The binder covers a helical surface of a putative flagellar protein from Rhodobacterales, where small and aliphatic side chains lie among polar and charged ones, several of them lysines.

Target sequence: MNSFAQAQRAYAPTQAPIKTARSTEYEVIARISHRMKRAMQQDDFPALAEALHENNKLWTTLAIDVGNPDNLLPDELRARIVYLADFTRQHSHKVMRKTETAVPLLEINAAILKGLKHEVSGK

Starting binder, a 126-residue nanobody (VHH): QVQLVESGGGLVQAGDSLRLSCAASGRSLDDLVMAWFRQAPGKEREFVAAIEWSEGTTYYADSVRGRFTISKDNAKNTVNLRMNSLKSEDTAIYYCAAFLVEFGDDPRTATSYLYWGQGTQVTVSS

The two are predicted to dock like this:
Amino acid sequence: MNSFAQAQRAYAPTQAPIKTARSTEYEVIARISHRMKRAMQQDDFPALAEALHENNKLWTTLAIDVGNPDNLLPDELRARIVYLADFTRQHSHKVMRKTETAVPLLEINAAILKGLKHEVSGK
Amino acid sequence: QVQLVESGGGLVQAGDSLRLSCAASGRSLDDLVMAWFRQAPGKEREFVAAIEWSEGTTYYADSVRGRFTISKDNAKNTVNLRMNSLKSEDTAIYYCAAFLVEFGDDPRTATSYLYWGQGTQVTVSS
């Protein structure tokens, strides 16, 4: 628990919105996805390469997290995340070689955002 | 992976009606916003109309409001554009396009769209 959270609890009003770890992940994934999309649409290969690198770092982090024994996600979902991280890395290589578009990576990230949006909004 | 195929274009007289159709395949459409854009010779591509597949919300350019109607057919996975009271300035190649709603992009902006059809020509003679 960081010191900001402790101070906020001491002086916070009765109801204050608090960002969750899931909300932060949503924002990061959305930002990276928009950067990939914009770079692709503008045919800006240097910008696309940078966004692909950030996307790979994101997915590497997700894959490491689901490998952590303290991770509480179901085994099936953890395996799926590892699979998607590997697909993302391999597909990014194809995009860098200009043999595929980034569209499948955007589709994967959209599916994750849909799941995170549902969880954050409380349905 | 999404494929969009337009049909229904042609040559018509001013004042006539025409119906364009866009057949979509390759994924569930629930997450898509689908739209029509048009491009006249020497002009930039311009927004015509859009529909959010799941919610049914529609958007129209001011130049076509009241004359054009966008609709969807869930059974056929198609989006249709009914064009009434056609004018010579409606002459253009009409493109079907789609994007994923999860990114929260503006349906009126062409750069929001990931998937594009090949286009169908509409020519309105006076």

Numbering runs sequentially along each chain and follows no antibody scheme. All structures are predictions, and every binding outcome is inferred from them, not measured. Each mutant changes one binder residue in the current lead, the best design up to that point.

## Mutant 1: position 31

For the p.Asp31Trp mutant, binding to the target probably deteriorates. In CDR1, Asp31 forms a salt bridge with target Lys114, whereas the tryptophan version cannot be placed reliably on the target. Lost charge pairing, added bulk or both may be responsible.

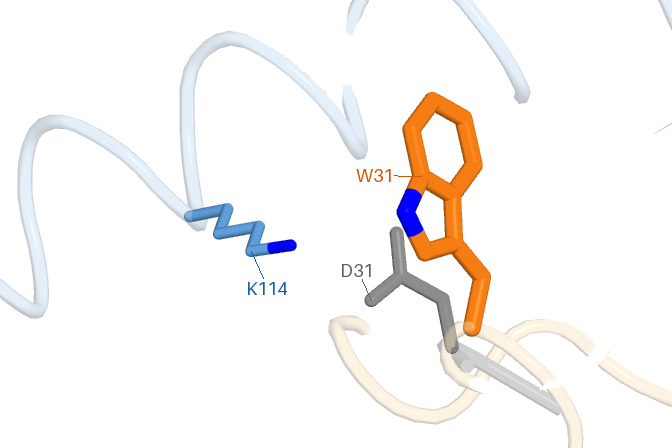
The p.Asp31Trp mutant laid onto the earlier pose, with the old side chain gray, the new one orange and target Lys114 blue. Only one of the repeated predictions is pictured each time, with dashes for its possible hydrogen bonds; some don't hold up in repeat predictions, and the text doesn't count them.

## Mutant 2: position 103

The likely effect of p.Phe103Leu is that binding gets stronger. Phe103, in CDR3, lies against target Ser33, His34, Leu106, Ala110 and Leu113, with a backbone hydrogen bond to His34. Leucine keeps only the contact with target Ala110, so the contacts alone do not explain the gain; a smaller aliphatic group may sit more easily here. This mutant becomes the current lead.

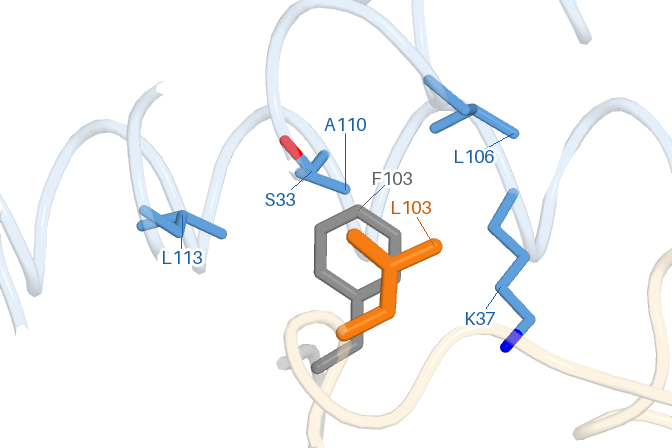
The p.Phe103Leu site, with the old binder laid onto the new pose, beside target Ser33, Lys37, Leu106, Ala110 and Leu113.

## Mutant 3: position 55

Predicted binding after p.Glu55Asp is about the same. Neither acid makes a lasting target contact from this CDR2 position, so shortening the side chain seems to matter little. Glu55 stays.

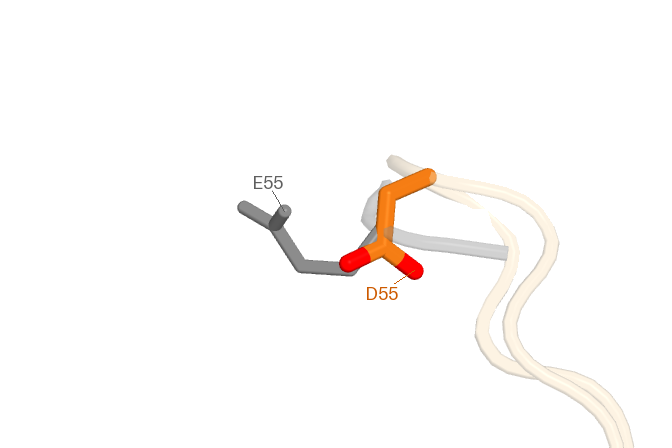
The p.Glu55Asp site, with no target residue near enough to draw.

## Mutant 4: position 115

The p.Tyr115Asn mutant should bind the target far less tightly than the current lead. Tyr115, in CDR3, rests on target Val103 and hydrogen-bonds to target Glu107. Asparagine yields no dependable binding pose, probably because it is too short to supply both the packing and the polar contact.

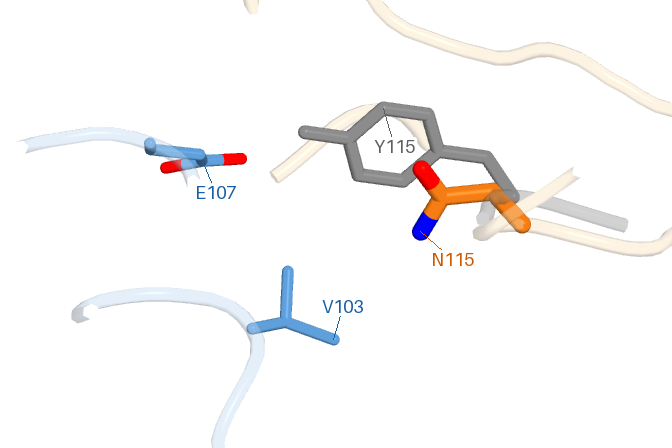
The p.Tyr115Asn mutation beside target Val103 and Glu107.

## Mutant 5: position 110

In terms of predicted binding, p.Ala110Pro is neither a gain nor a loss. This CDR3 position has no consistent target contact with either residue, and the loop appears to tolerate proline's restricted backbone. The binder keeps its alanine.

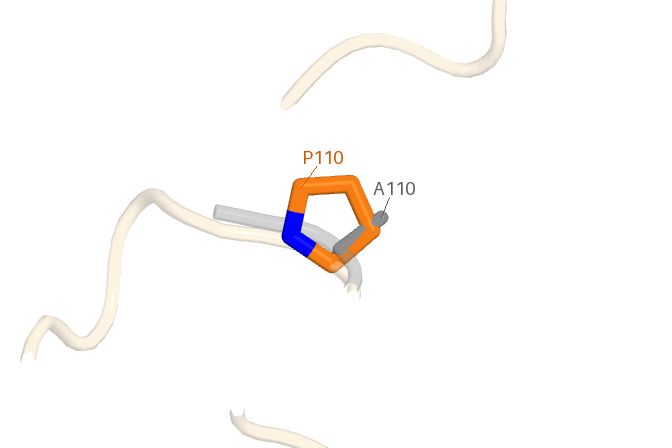
The binder's p.Ala110Pro site, with no target residue within drawing range.

## Mutant 6: position 103

For the p.Leu103Ala mutant, binding probably deteriorates sharply. The binder's Leu103 touches target Ala110, and with alanine no convincing complex emerges. Although leucine fares better than the larger phenylalanine, a lone methyl group presumably covers too little of this nonpolar patch.

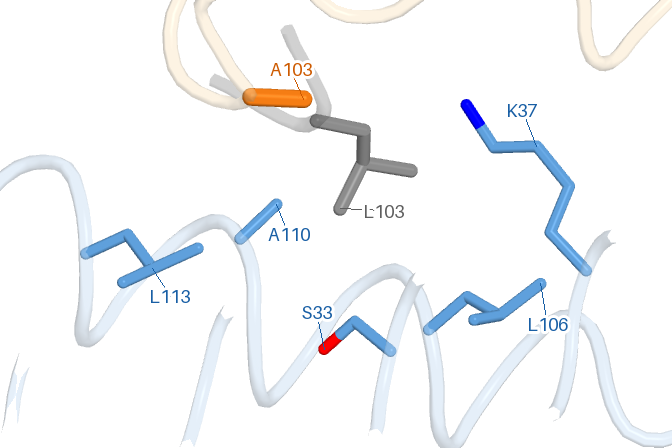
The p.Leu103Ala mutation among target Ser33, Lys37, Leu106, Ala110 and Leu113.

## Mutant 7: position 111

The likely effect of p.Thr111Val is that binding gets neither stronger nor weaker. Thr111, in CDR3, only grazes target Lys37 and Gln41. The similarly shaped valine makes a backbone hydrogen bond to that glutamine, and binder Leu103 picks up target Leu106. These additions bring no evident benefit, and threonine stays.

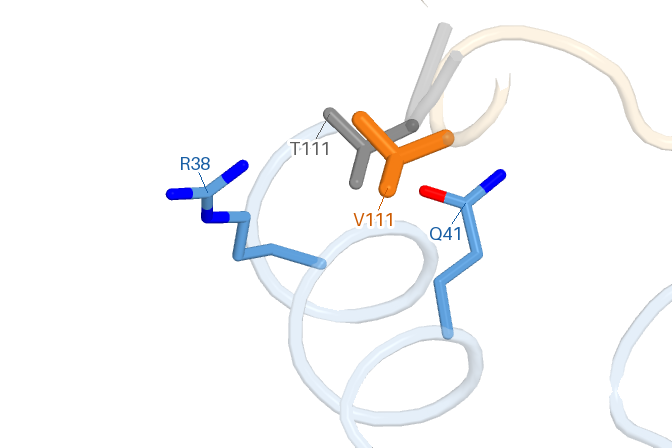
The p.Thr111Val mutation near target Arg38 and Gln41.

## Mutant 8: position 27

Binding after p.Arg27Leu is expected to be much the same. Either residue at this CDR1 position merely brushes target Glu107. Elsewhere, binder Glu102 gains a salt bridge to target Lys117 while binder Asp31 loses its packing against target Lys114, changes that may offset each other. Arg27 is retained.

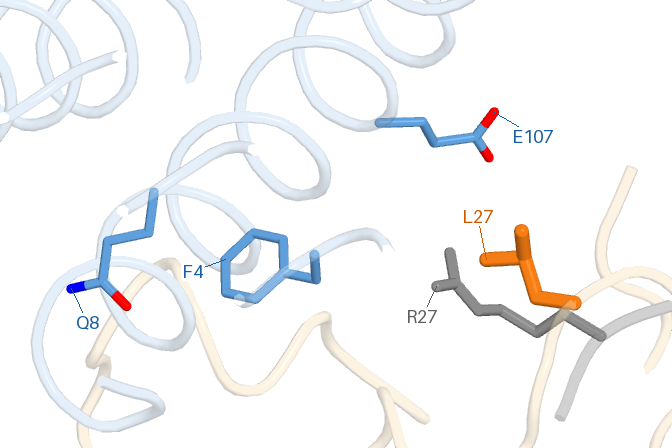
The p.Arg27Leu mutation with target Phe4, Gln8 and Glu107.

## Mutant 9: position 112

The p.Ser112Arg mutant should bind much less tightly than the current lead. Ser112, in CDR3, makes a backbone hydrogen bond to target Lys37, and with arginine the binder finds no reliable position. A long, positive side chain beside that lysine could cause both crowding and repulsion.

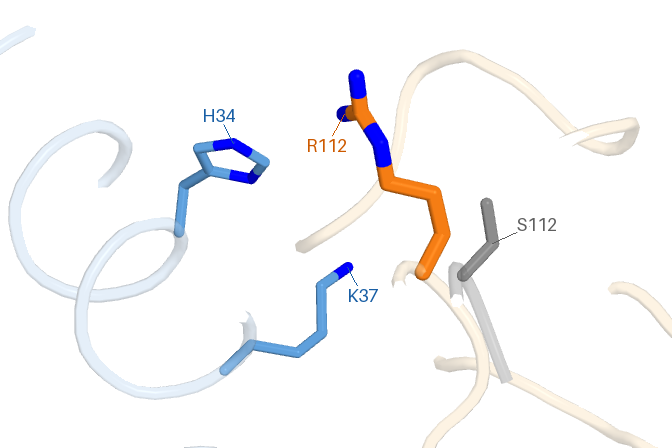
The p.Ser112Arg mutation beside target His34 and Lys37.

## Mutant 10: position 99

In terms of modelled binding, p.Phe99His is level with the current lead. Phe99, in CDR3, has only a glancing contact with target Lys37, and histidine has no stable one. Salt bridges appear from binder Arg27 to target Glu107 and from binder Glu102 to target Lys117, while binder Asp31 stops packing against target Lys114. Exposed ion pairs often add little, which may apply here. Phe99 stays.

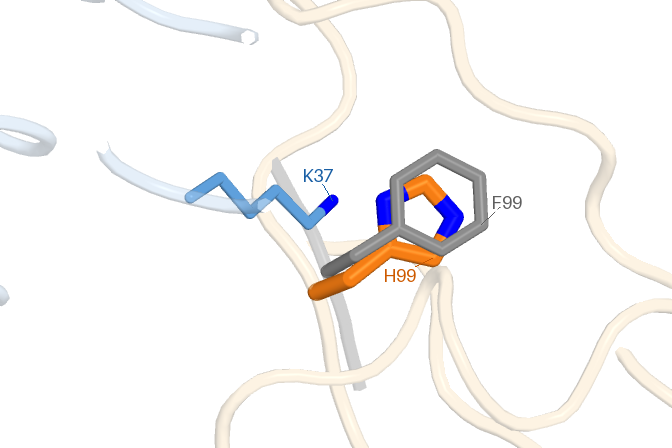
The p.Phe99His mutation near target Lys37.

## Mutant 11: position 104

For the p.Gly104Pro mutant, binding probably improves. Neither residue steadily touches the target, but their CDR3 neighbours gain contacts: Glu102 pairs with target Lys117, and Leu103 meets target Leu106. Binder Asp31 loses its packing against target Lys114. Similar shifts occur in neutral mutants, so the benefit may instead come from proline stiffening the loop in a suitable shape. The mutation joins p.Phe103Leu in the current lead.

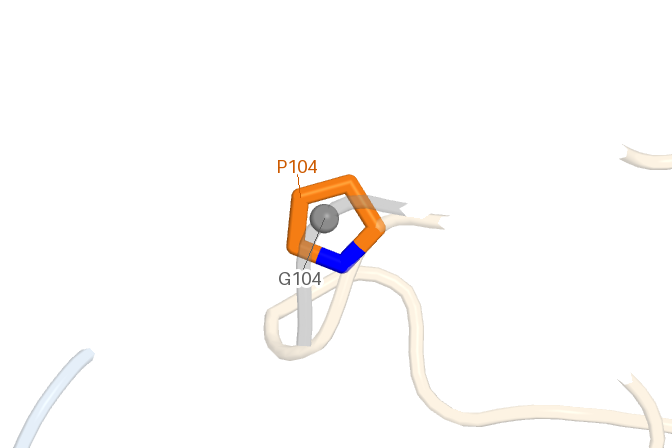
The p.Gly104Pro site, with no target residue close enough to show.

## Mutant 12: position 114

The likely effect of p.Leu114Ile is that binding gets stronger. Leu114, in CDR3, lies against target Lys37 and Leu106, while isoleucine keeps only the lysine. That does not explain the gain, though branching nearer the backbone may steady the loop or fit the lysine's hydrocarbon stem better. The mutation is carried forward.

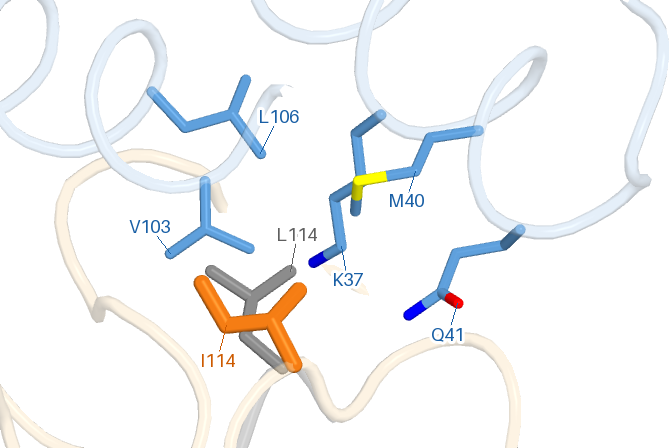
The p.Leu114Ile mutation among target Lys37, Met40, Gln41, Val103 and Leu106.

## Mutant 13: position 111

Computed binding after p.Thr111Leu is essentially unchanged. In the current lead, Thr111 already makes a backbone hydrogen bond to target Gln41. Leucine preserves it and adds packing against the same residue. As with valine, the choice of side chain seems to count for little, and threonine remains.

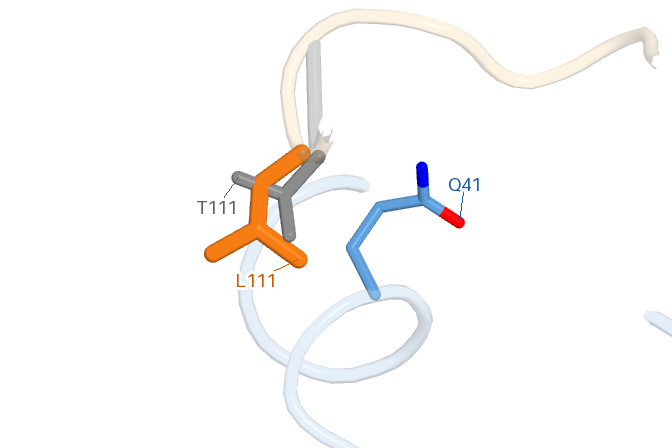
The p.Thr111Leu mutation beside target Gln41.

## Mutant 14: position 115

The p.Tyr115Gly mutant should bind less tightly than the current lead. Glycine gives up tyrosine's packing against target Val103 and Glu107, along with the hydrogen bond to the latter. The binder's Gln1 and Val2 gain backbone hydrogen bonds to target Glu107, and Gln1 also rests on target Pro104, but this apparently does not make up for the missing ring.

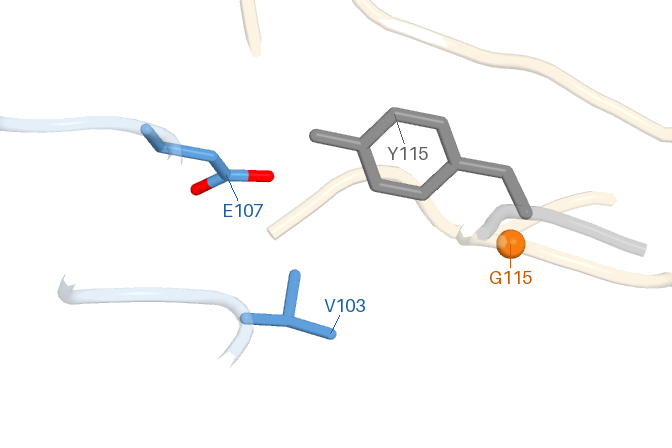
The p.Tyr115Gly mutation with target Val103 and Glu107.

## Mutant 15: position 114

In terms of predicted binding, p.Ile114Phe is a large step backward. Isoleucine contacts target Lys37, and phenylalanine reaches target Val103 and Leu106 as well. Binder Leu103 gains a backbone hydrogen bond to target Lys37, but binder Ser112 loses its own. Packing also disappears between binder Leu100 and target Ala110, and between binder Leu103 and target Ser33. The ring seems to make room for itself by unseating other parts of CDR3.

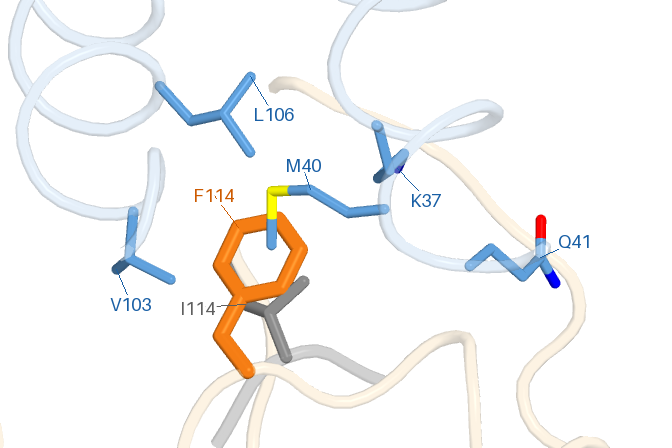
The p.Ile114Phe mutation among target Lys37, Met40, Gln41, Val103 and Leu106.

## Mutant 16: position 103

For the p.Leu103Tyr mutant, binding probably deteriorates. Leucine at this stage sits against target Ser33 and Leu106. Tyrosine keeps both, adds target Ala110 and Leu113, and hydrogen-bonds to the target backbone at Leu106 and Ala110. However, binder Leu100 loses its packing against target Ala110, as does binder Glu102 against target Lys114. Taken with the phenylalanine result, this suggests that an aromatic ring is too bulky here.

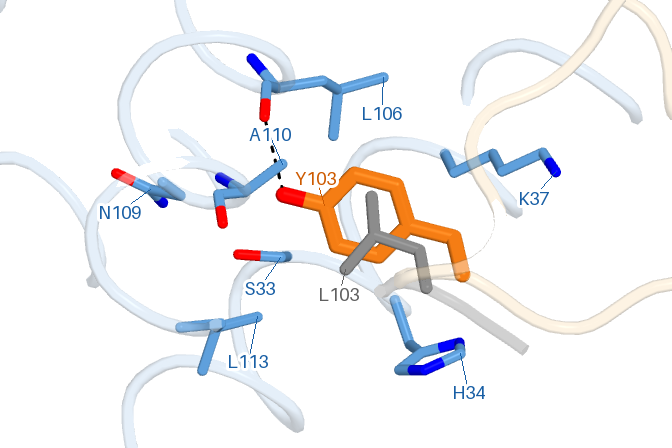
The p.Leu103Tyr mutation with target Ser33, His34, Lys37, Leu106, Asn109, Ala110 and Leu113.

## The resulting design

The best design combines p.Phe103Leu, p.Gly104Pro and p.Leu114Ile. It is predicted to bind far better than the starting nanobody, and its interface is modelled with confidence.

Final sequence: QVQLVESGGGLVQAGDSLRLSCAASGRSLDDLVMAWFRQAPGKEREFVAAIEWSEGTTYYADSVRGRFTISKDNAKNTVNLRMNSLKSEDTAIYYCAAFLVELPDDPRTATSYIYWGQGTQVTVSS

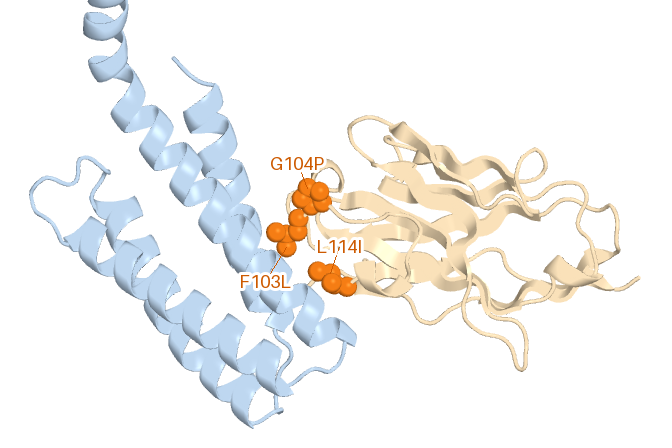
The final complex, with the target pale blue, the binder pale orange and the side chains changed by p.Phe103Leu, p.Gly104Pro and p.Leu114Ile as orange spheres.

## What the target wants from a binder

The predictions favor an interface carried by CDR3. Binder Leu100 covers target Leu106, Glu107 and Ala110, binder Leu103 meets target Ser33 and Leu106, and binder Ile114 lies against target Lys37. Medium aliphatic side chains do best, with leucine preferred at binder position 103 and isoleucine at 114. Proline is favored over glycine at 104, and tyrosine at 115, where it serves both target Val103 and Glu107.

Around this core, binder acids pair with the target's basic residues: Asp31 with Lys114, Glu102 with Lys117, and Asp105 with Lys37 and Arg38. Of these acids, only Asp31 is tested by mutation. Binder residues 111 to 113 add backbone hydrogen bonds to target Lys37 and Gln41.

On the binder, the predictions argue against aromatic rings at 103 and 114, alanine at 103, small residues at 115, arginine at 112 and tryptophan at 31. The mutations tried at 27, 55, 99, 110 and 111 make little difference. Overall, the predictions favor side chains sized to let the whole loop sit well, even when a larger one would touch more of the target.